Engineer: The target is a GIY-YIG nuclease superfamily protein from Gammaproteobacteria: MRWFLYLIRTADNRLYTGITTDRLSPLLSASGGQRSESFNVGKARWQLAFSQEVGEHSLALRLEYRIKQLTKRQKERLVAGDGTFETLLESLRSD

The starting minibinder is: MTEEEQVDALVRELAERLRTEDLTPTEADVLFISIFAEAVALGLSDESLREVIERGNRVMRENGGQGIHISPN

Modelled complex:
Amino acid sequence: MRWFLYLIRTADNRLYTGITTDRLSPLLSASGGQRSESFNVGKARWQLAFSQEVGEHSLALRLEYRIKQLTKRQKERLVAGDGTFETLLESLRSD
Amino acid sequence: MTEEEQVDALVRELAERLRTEDLTPTEADVLFISIFAEAVALGLSDESLREVIERGNRVMRENGGQGIHISPN
Repeated sequence: MRWFLYLIRTADNRLYTGITTDRLSPLLSASGGQRSESFNVGKARWQLAFSQEVGEHSLALRLEYRIKQLTKRQKERLVAGDGTFETLLESLRSD
Repeated sequence: MTEEEQVDALVRELAERLRTEDLTPTEADVLFISIFAEAVALGLSDESLREVIERGNRVMRENGGQGIHISPN
């Protein structure tokens, strides 16, 4: 089972980390974070800010833990593609 | 409505929709994220947000096995 790491951005501009067996990005990428899904809850806005494949569940959990420890600034750089995701993932794979 | 009642209502909505709607795995994941985003929009305390996440993660496991997990902050 392949796991993906994601970050979502909520309306208050905070980033939340998670893992899922679903890439998520196919549903939301064309909308740019629009809330056009058929089963919206309330009017809360959110967007998928980042999604990348990780691999096995245990690796994804360890990566999730590492990423949640990052500051907001570090998470923003990760979202922007500065190489942080790849560096962290590589470090965990070599354990 | 107290924050506890708001948390209960959100988690209940998640569980009920997962049970009664024929959702794809992706639709279920988006539902849970949307429930959490609503909790944020309601201005719930960090403690209540953590509770939505923890109870929601449990509901997702019960209704779909290893589908999705949101990390508490």

Analyst: All structures and changes in binding here are predictions, not measurements.

Engineer: What do the binder mutations Leu31Met, in helix 2, and Pro72Gln, in the C-terminal loop, do together?

Analyst: Predicted binding is greatly reduced. Leu31 only grazes target Phe39 and Val41, and methionine finds no lasting contact. Gln72 rests on target Tyr16 but drops proline's backbone hydrogen bond to target Lys68. Binder His69 and Ser71 also lose hydrogen bonds, suggesting a loosened strand, though neither mutation can be singled out.

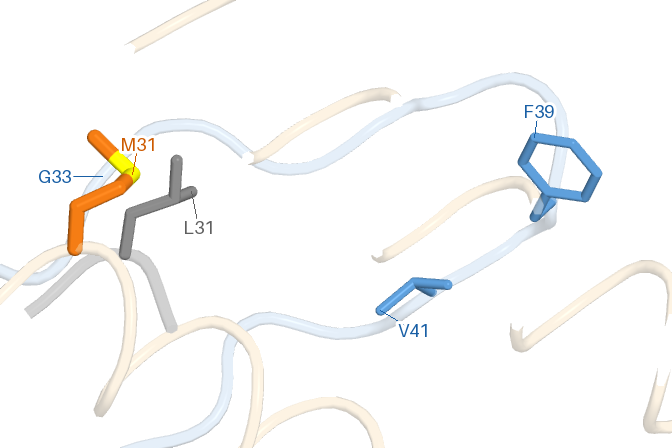
Leu31Met near target Phe39 and Val41, with the old side chain gray, the new one orange and target residues blue. Each close-up shows one of several predicted models, with close polar atoms joined by dashes; the text goes by what most predictions agree on, which may be fewer bonds.

Engineer: And Ile68Asn, in the binder's strand?

Analyst: It falls far behind in the prediction, with no reliable bound arrangement. Ile68 lies against target Tyr6 and Thr20, and a polar amide probably replaces that hydrophobic contact poorly.

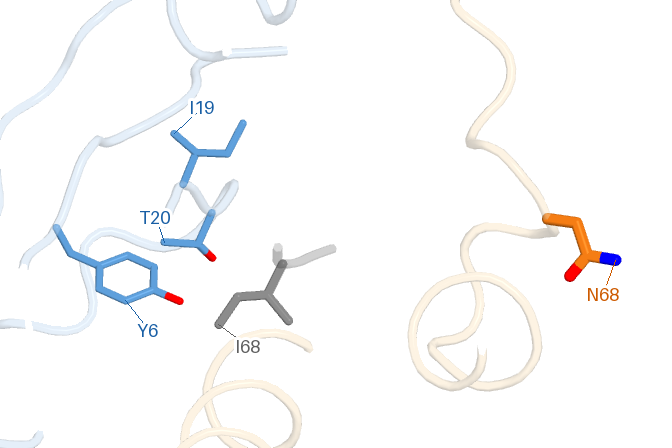
Ile68Asn overlaid on the baseline pose, near target Tyr6, Ile19 and Thr20.

Engineer: How does Glu27Leu fare in helix 2?

Analyst: It underperforms badly in silico, and the binder's placement becomes uncertain. Glu27 leans on target Phe39, which leucine could plausibly do too, so the contacts don't explain this.

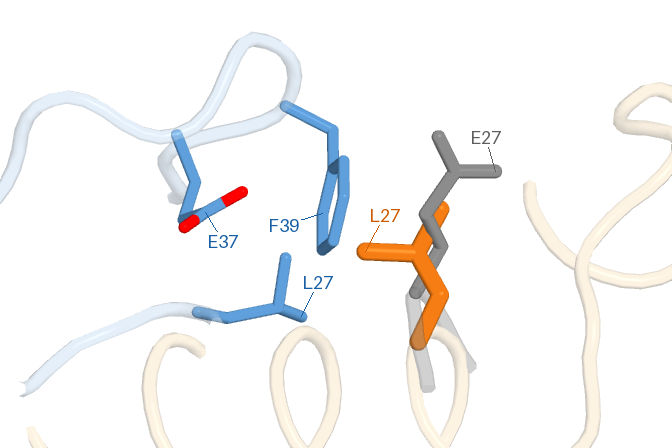
Glu27Leu overlaid on the baseline pose, near target Leu27, Glu37 and Phe39.

Engineer: What about Glu38Arg with Ile68Val?

Analyst: The pair is computed to be highly unfavorable, without a dependable complex. Glu38, in helix 2, skims the target loop from Val41 to Ala44, where arginine might be repelled by Lys43. Valine offers target Tyr6 less surface than isoleucine. Either could be responsible.

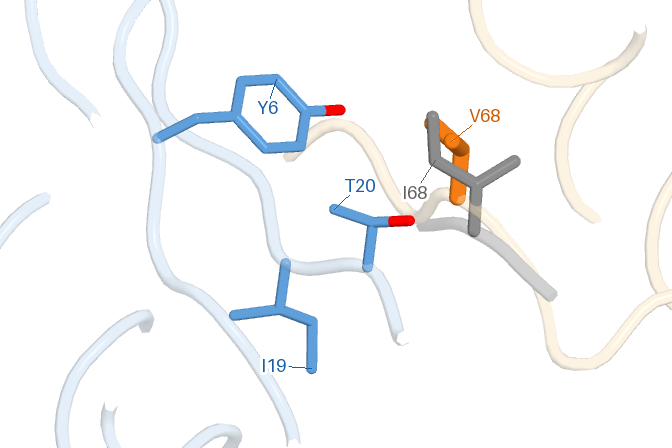
Ile68Val near target Tyr6, Ile19 and Thr20.

Engineer: Suppose the mutations are Ile68Phe and Pro72Phe.

Analyst: Predicted binding is improved, and this becomes the baseline. Phe68 keeps the contact with target Tyr6 and Thr20, while Phe72 trades the backbone bond to target Lys68 for packing against Tyr16. Binder Ser71 loses its bond to target Lys68, but Asn73 gains bonds to target Lys75 and the Leu15 backbone. Aromatic rings seem to suit these tyrosines, though the credit is shared.

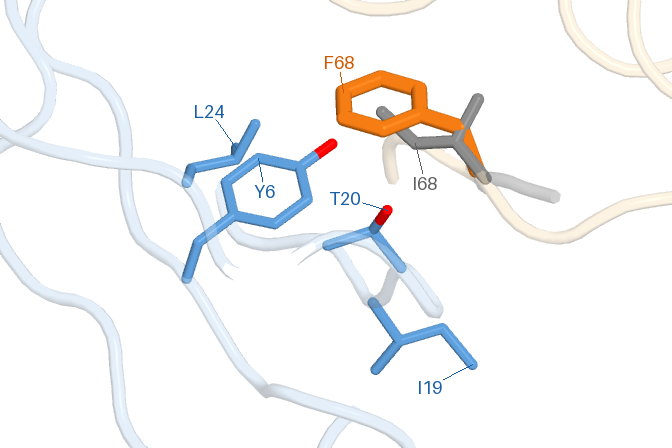
Ile68Phe near target Tyr6, Ile19, Thr20 and Leu24.

Engineer: What happens with Ser34Trp and Phe36Trp, both in helix 2?

Analyst: The design is far inferior by the score and has no trustworthy docked position. Ser34 hydrogen-bonds to target Trp46, and Phe36 sits against target Tyr16. Larger rings may crowd either site.

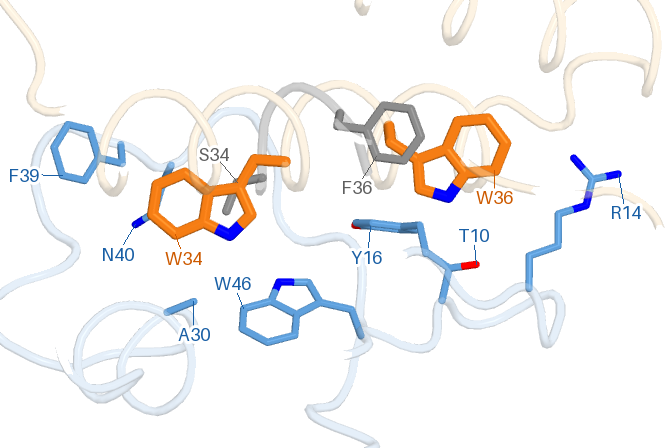
Ser34Trp and Phe36Trp near target Thr10, Tyr16, Phe39 and Trp46.

Engineer: And Ser34Trp alone?

Analyst: It too comes out far behind in the prediction, again without a settled pose. This mutation is therefore enough to do the damage, probably because tryptophan cannot fit where the small hydroxyl meets target Trp46.

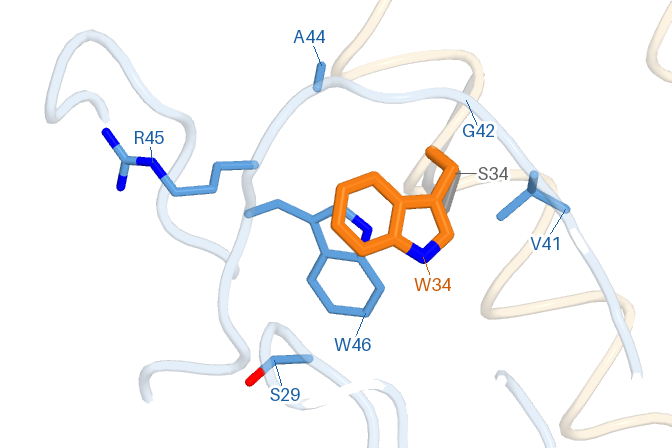
Ser34Trp overlaid on the baseline pose, near target Val41, Ala44 and Trp46.

Engineer: How about Leu31His with Phe36Met?

Analyst: Predicted binding is sharply reduced, and no convincing complex forms. Histidine adds polarity where leucine brushes target Phe39 and Val41, and methionine removes the ring beside target Tyr16. Their effects can't be separated.

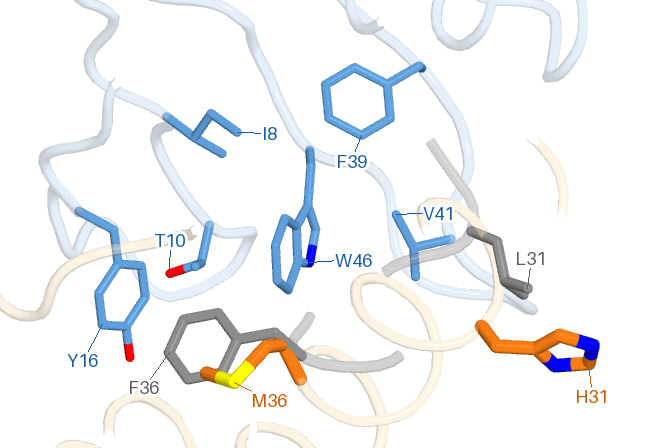
Leu31His and Phe36Met near target Tyr16, Phe39, Val41 and Trp46.

Engineer: What do Phe68Ile and Phe72Leu give?

Analyst: They underperform the baseline in silico. Ile68 still reaches target Tyr6 and Thr20, but Leu72 hardly meets target Tyr16, where phenylalanine rests. Binder Thr26 gains contact with target Asp22, apparently too little to compensate. This supports keeping the rings, without showing which matters more.

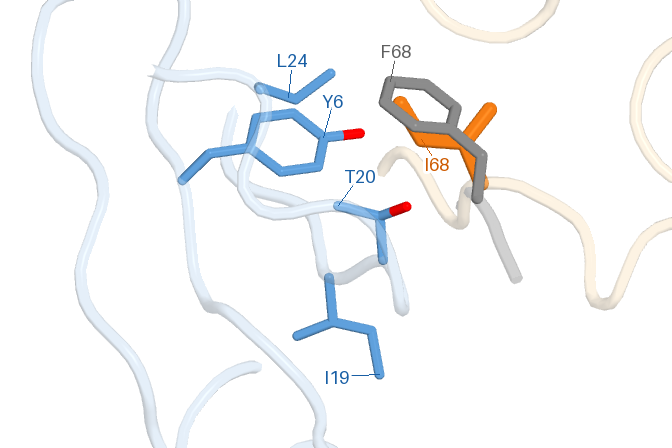
Phe68Ile near target Tyr6, Ile19, Thr20 and Leu24.

Engineer: And Ile33Val, in helix 2?

Analyst: That is computed to be unfavorable. Both side chains touch target Ile8 and Trp46, but valine is a carbon smaller and presumably fills this hydrophobic spot less well.

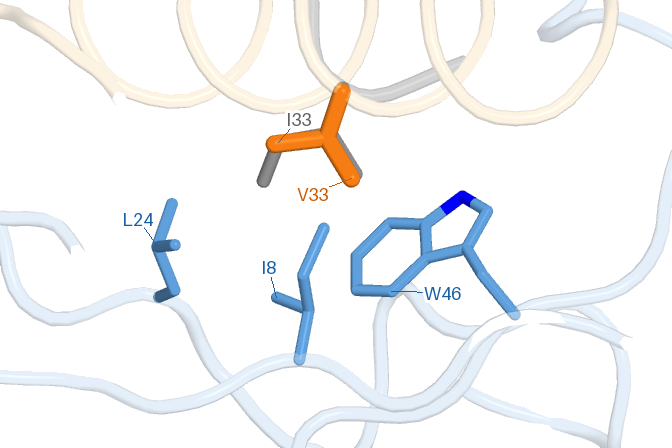
Ile33Val near target Ile8, Leu24 and Trp46.

Engineer: What comes of Glu38Ile with Ile70Arg?

Analyst: They underperform by a wide margin in silico, leaving the binding mode unresolved. In this baseline Glu38 hydrogen-bonds to the backbone of target Ala44, which isoleucine's side chain cannot do. Ile70, in the strand, lightly touches target Tyr6 and Tyr16, where burying a charge could also be costly.

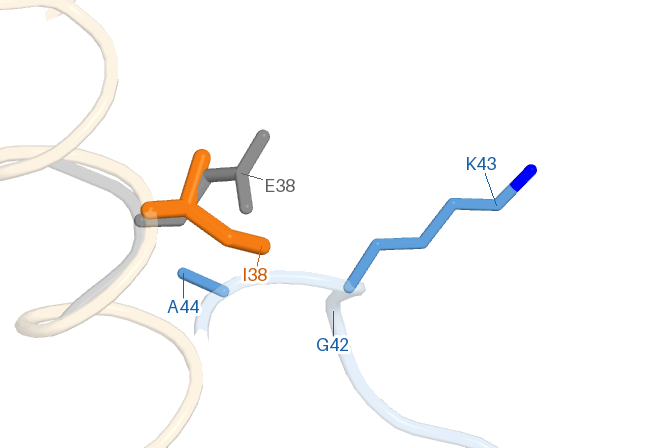
Glu38Ile overlaid on the baseline pose, near target Gly42, Lys43 and Ala44.

Engineer: What about Val30Phe in helix 2, plus Gly67Leu just before the strand?

Analyst: The combination is inferior by the score. Phe30 keeps valine's contacts with target Leu28 and Trp46 and adds Phe39. Leu67 reaches target Trp3 but gives up glycine's backbone hydrogen bonds to target Thr20 and Thr21. That loss may outweigh the added packing, although neither mutation is isolated.

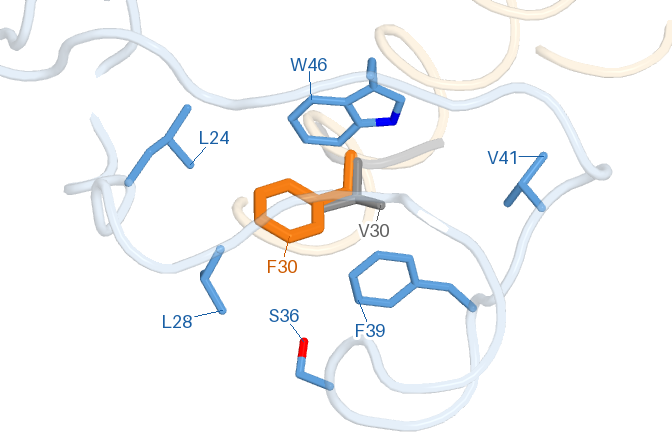
Val30Phe near target Leu28, Phe39 and Trp46.

Engineer: And Ser34Trp with Ser71Met?

Analyst: Predicted binding is heavily reduced, with no credible pose. Ser71, in the strand, pairs with the backbone of target Thr17 and hydrogen-bonds to target Glu64. Methionine lacks its hydroxyl, but Ser34Trp is so damaging alone that this round says little about position 71.

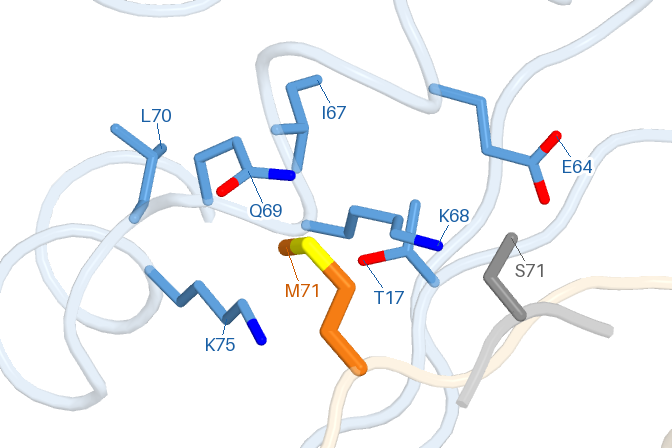
Ser71Met overlaid on the baseline pose, near target Thr17, Glu64 and Lys68.

Engineer: How does Gly67Asn do?

Analyst: It comes out ahead in the prediction and becomes the baseline. Asn67 preserves the backbone bonds to target Thr20 and Thr21 and adds packing on Thr21, while binder Ser71 settles against target Lys68. Asparagine tolerates glycine-like backbone shapes better than leucine, which may let it add contact without undoing the pairing.

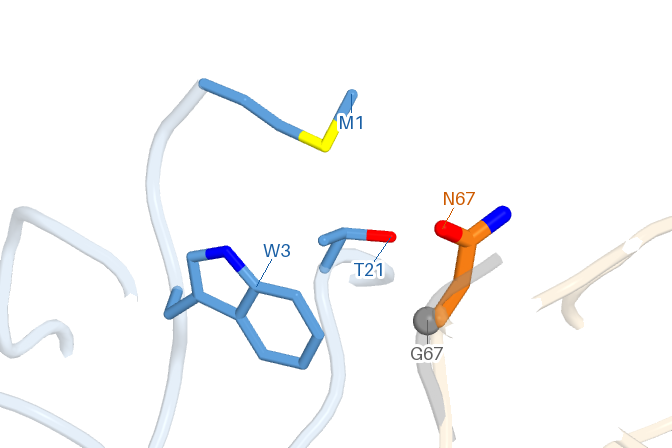
Gly67Asn near target Met1, Trp3 and Thr21.

Engineer: What about Phe68Met and Ser71Tyr?

Analyst: Together they are computed to be strongly unfavorable. Met68 keeps target Tyr6 but loses Thr20. Tyr71 retains the pairing with target Thr17 and lies against Glu64 and Lys68, but serine's bond to Glu64 is gone. Binder Asn67 also loses its backbone bonds to target Thr20 and Thr21, which bond to binder Gln66 instead. Either mutation may have shifted the strand.

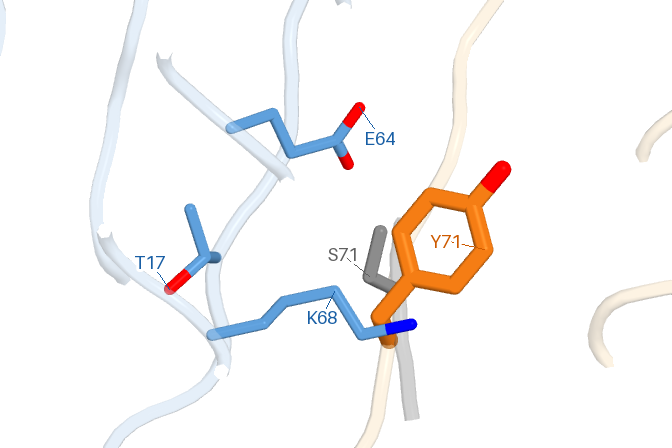
Ser71Tyr near target Thr17, Glu64 and Lys68.

Engineer: And Glu21Asn, in the loop after helix 1, with Ser34Phe?

Analyst: That design is much inferior by the score, and its position on the target is unclear. Glu21 has no persistent target contact, so the likelier cause is another large ring replacing the serine bonded to target Trp46.

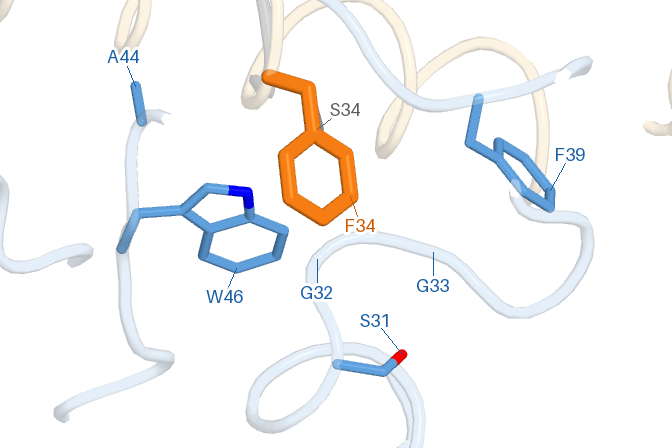
Ser34Phe overlaid on the baseline pose, near target Phe39, Ala44 and Trp46.

Engineer: What do Asp29Phe in helix 2 and Ile70Leu in the strand do?

Analyst: They outperform the baseline in silico, and both are kept. Asp29 hydrogen-bonds to target Thr20 but sits near the similarly charged target Asp22. Phe29 instead nestles among target Tyr6, Leu24, Leu28 and Trp46. Leu70 packs against target Tyr6, Ile8 and Tyr16, where isoleucine makes only glancing contact. Less repulsion and fuller hydrophobic packing probably help, though each mutation's share is unknown.

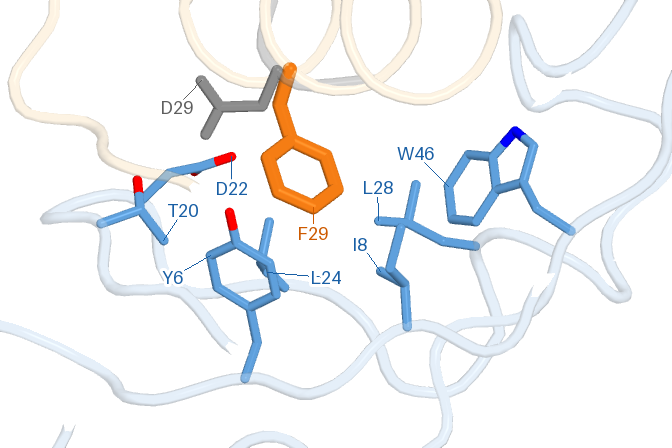
Asp29Phe near target Tyr6, Asp22, Leu24, Leu28 and Trp46.

Engineer: Which design is best overall?

Analyst: That one, carrying Asp29Phe, Gly67Asn, Ile68Phe, Ile70Leu and Pro72Phe. Its predicted binding is greatly improved over the start, and its interface is modelled with confidence: MTEEEQVDALVRELAERLRTEDLTPTEAFVLFISIFAEAVALGLSDESLREVIERGNRVMRENGGQNFHLSFN

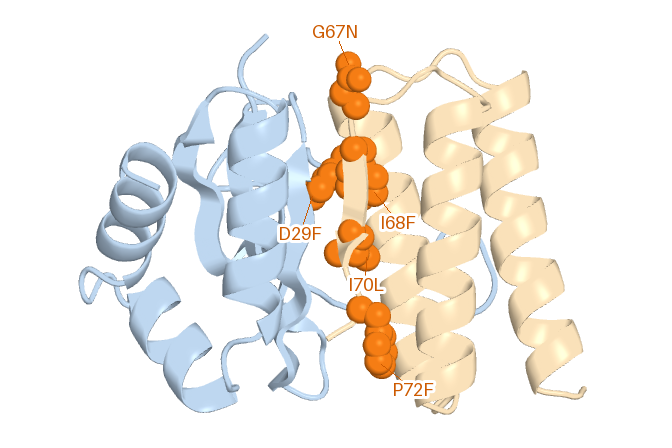
The whole final complex, with the target pale blue, the binder pale orange and side chains that differ from the start as orange spheres.

Engineer: So what does this target want from a binder?

Analyst: The predictions favor a helix and a strand that together cover the hydrophobic surface formed by target Tyr6, Ile8, Tyr16 and Trp46. On binder helix 2, that means Phe29, a full-sized Ile33 and Phe36, with a small Ser34 hydrogen-bonding to target Trp46. Binder Asp46 keeps a salt bridge to target Arg14.

Along the strand, they favor backbone pairing of binder Asn67, His69 and Ser71 with target Thr21, Ile19 and Thr17, with His69 and Ser71 also bonding to target Glu64. Between and beside these, binder Phe68, Leu70 and Phe72 supply hydrophobic side chains for the target's tyrosines.

They disfavor large rings at binder position 34, valine at 33, asparagine at 68, leucine at 27, and combinations that cost the strand its hydrogen bonds. An acid near target Asp22 also looks worth avoiding, though that evidence comes from a paired mutation.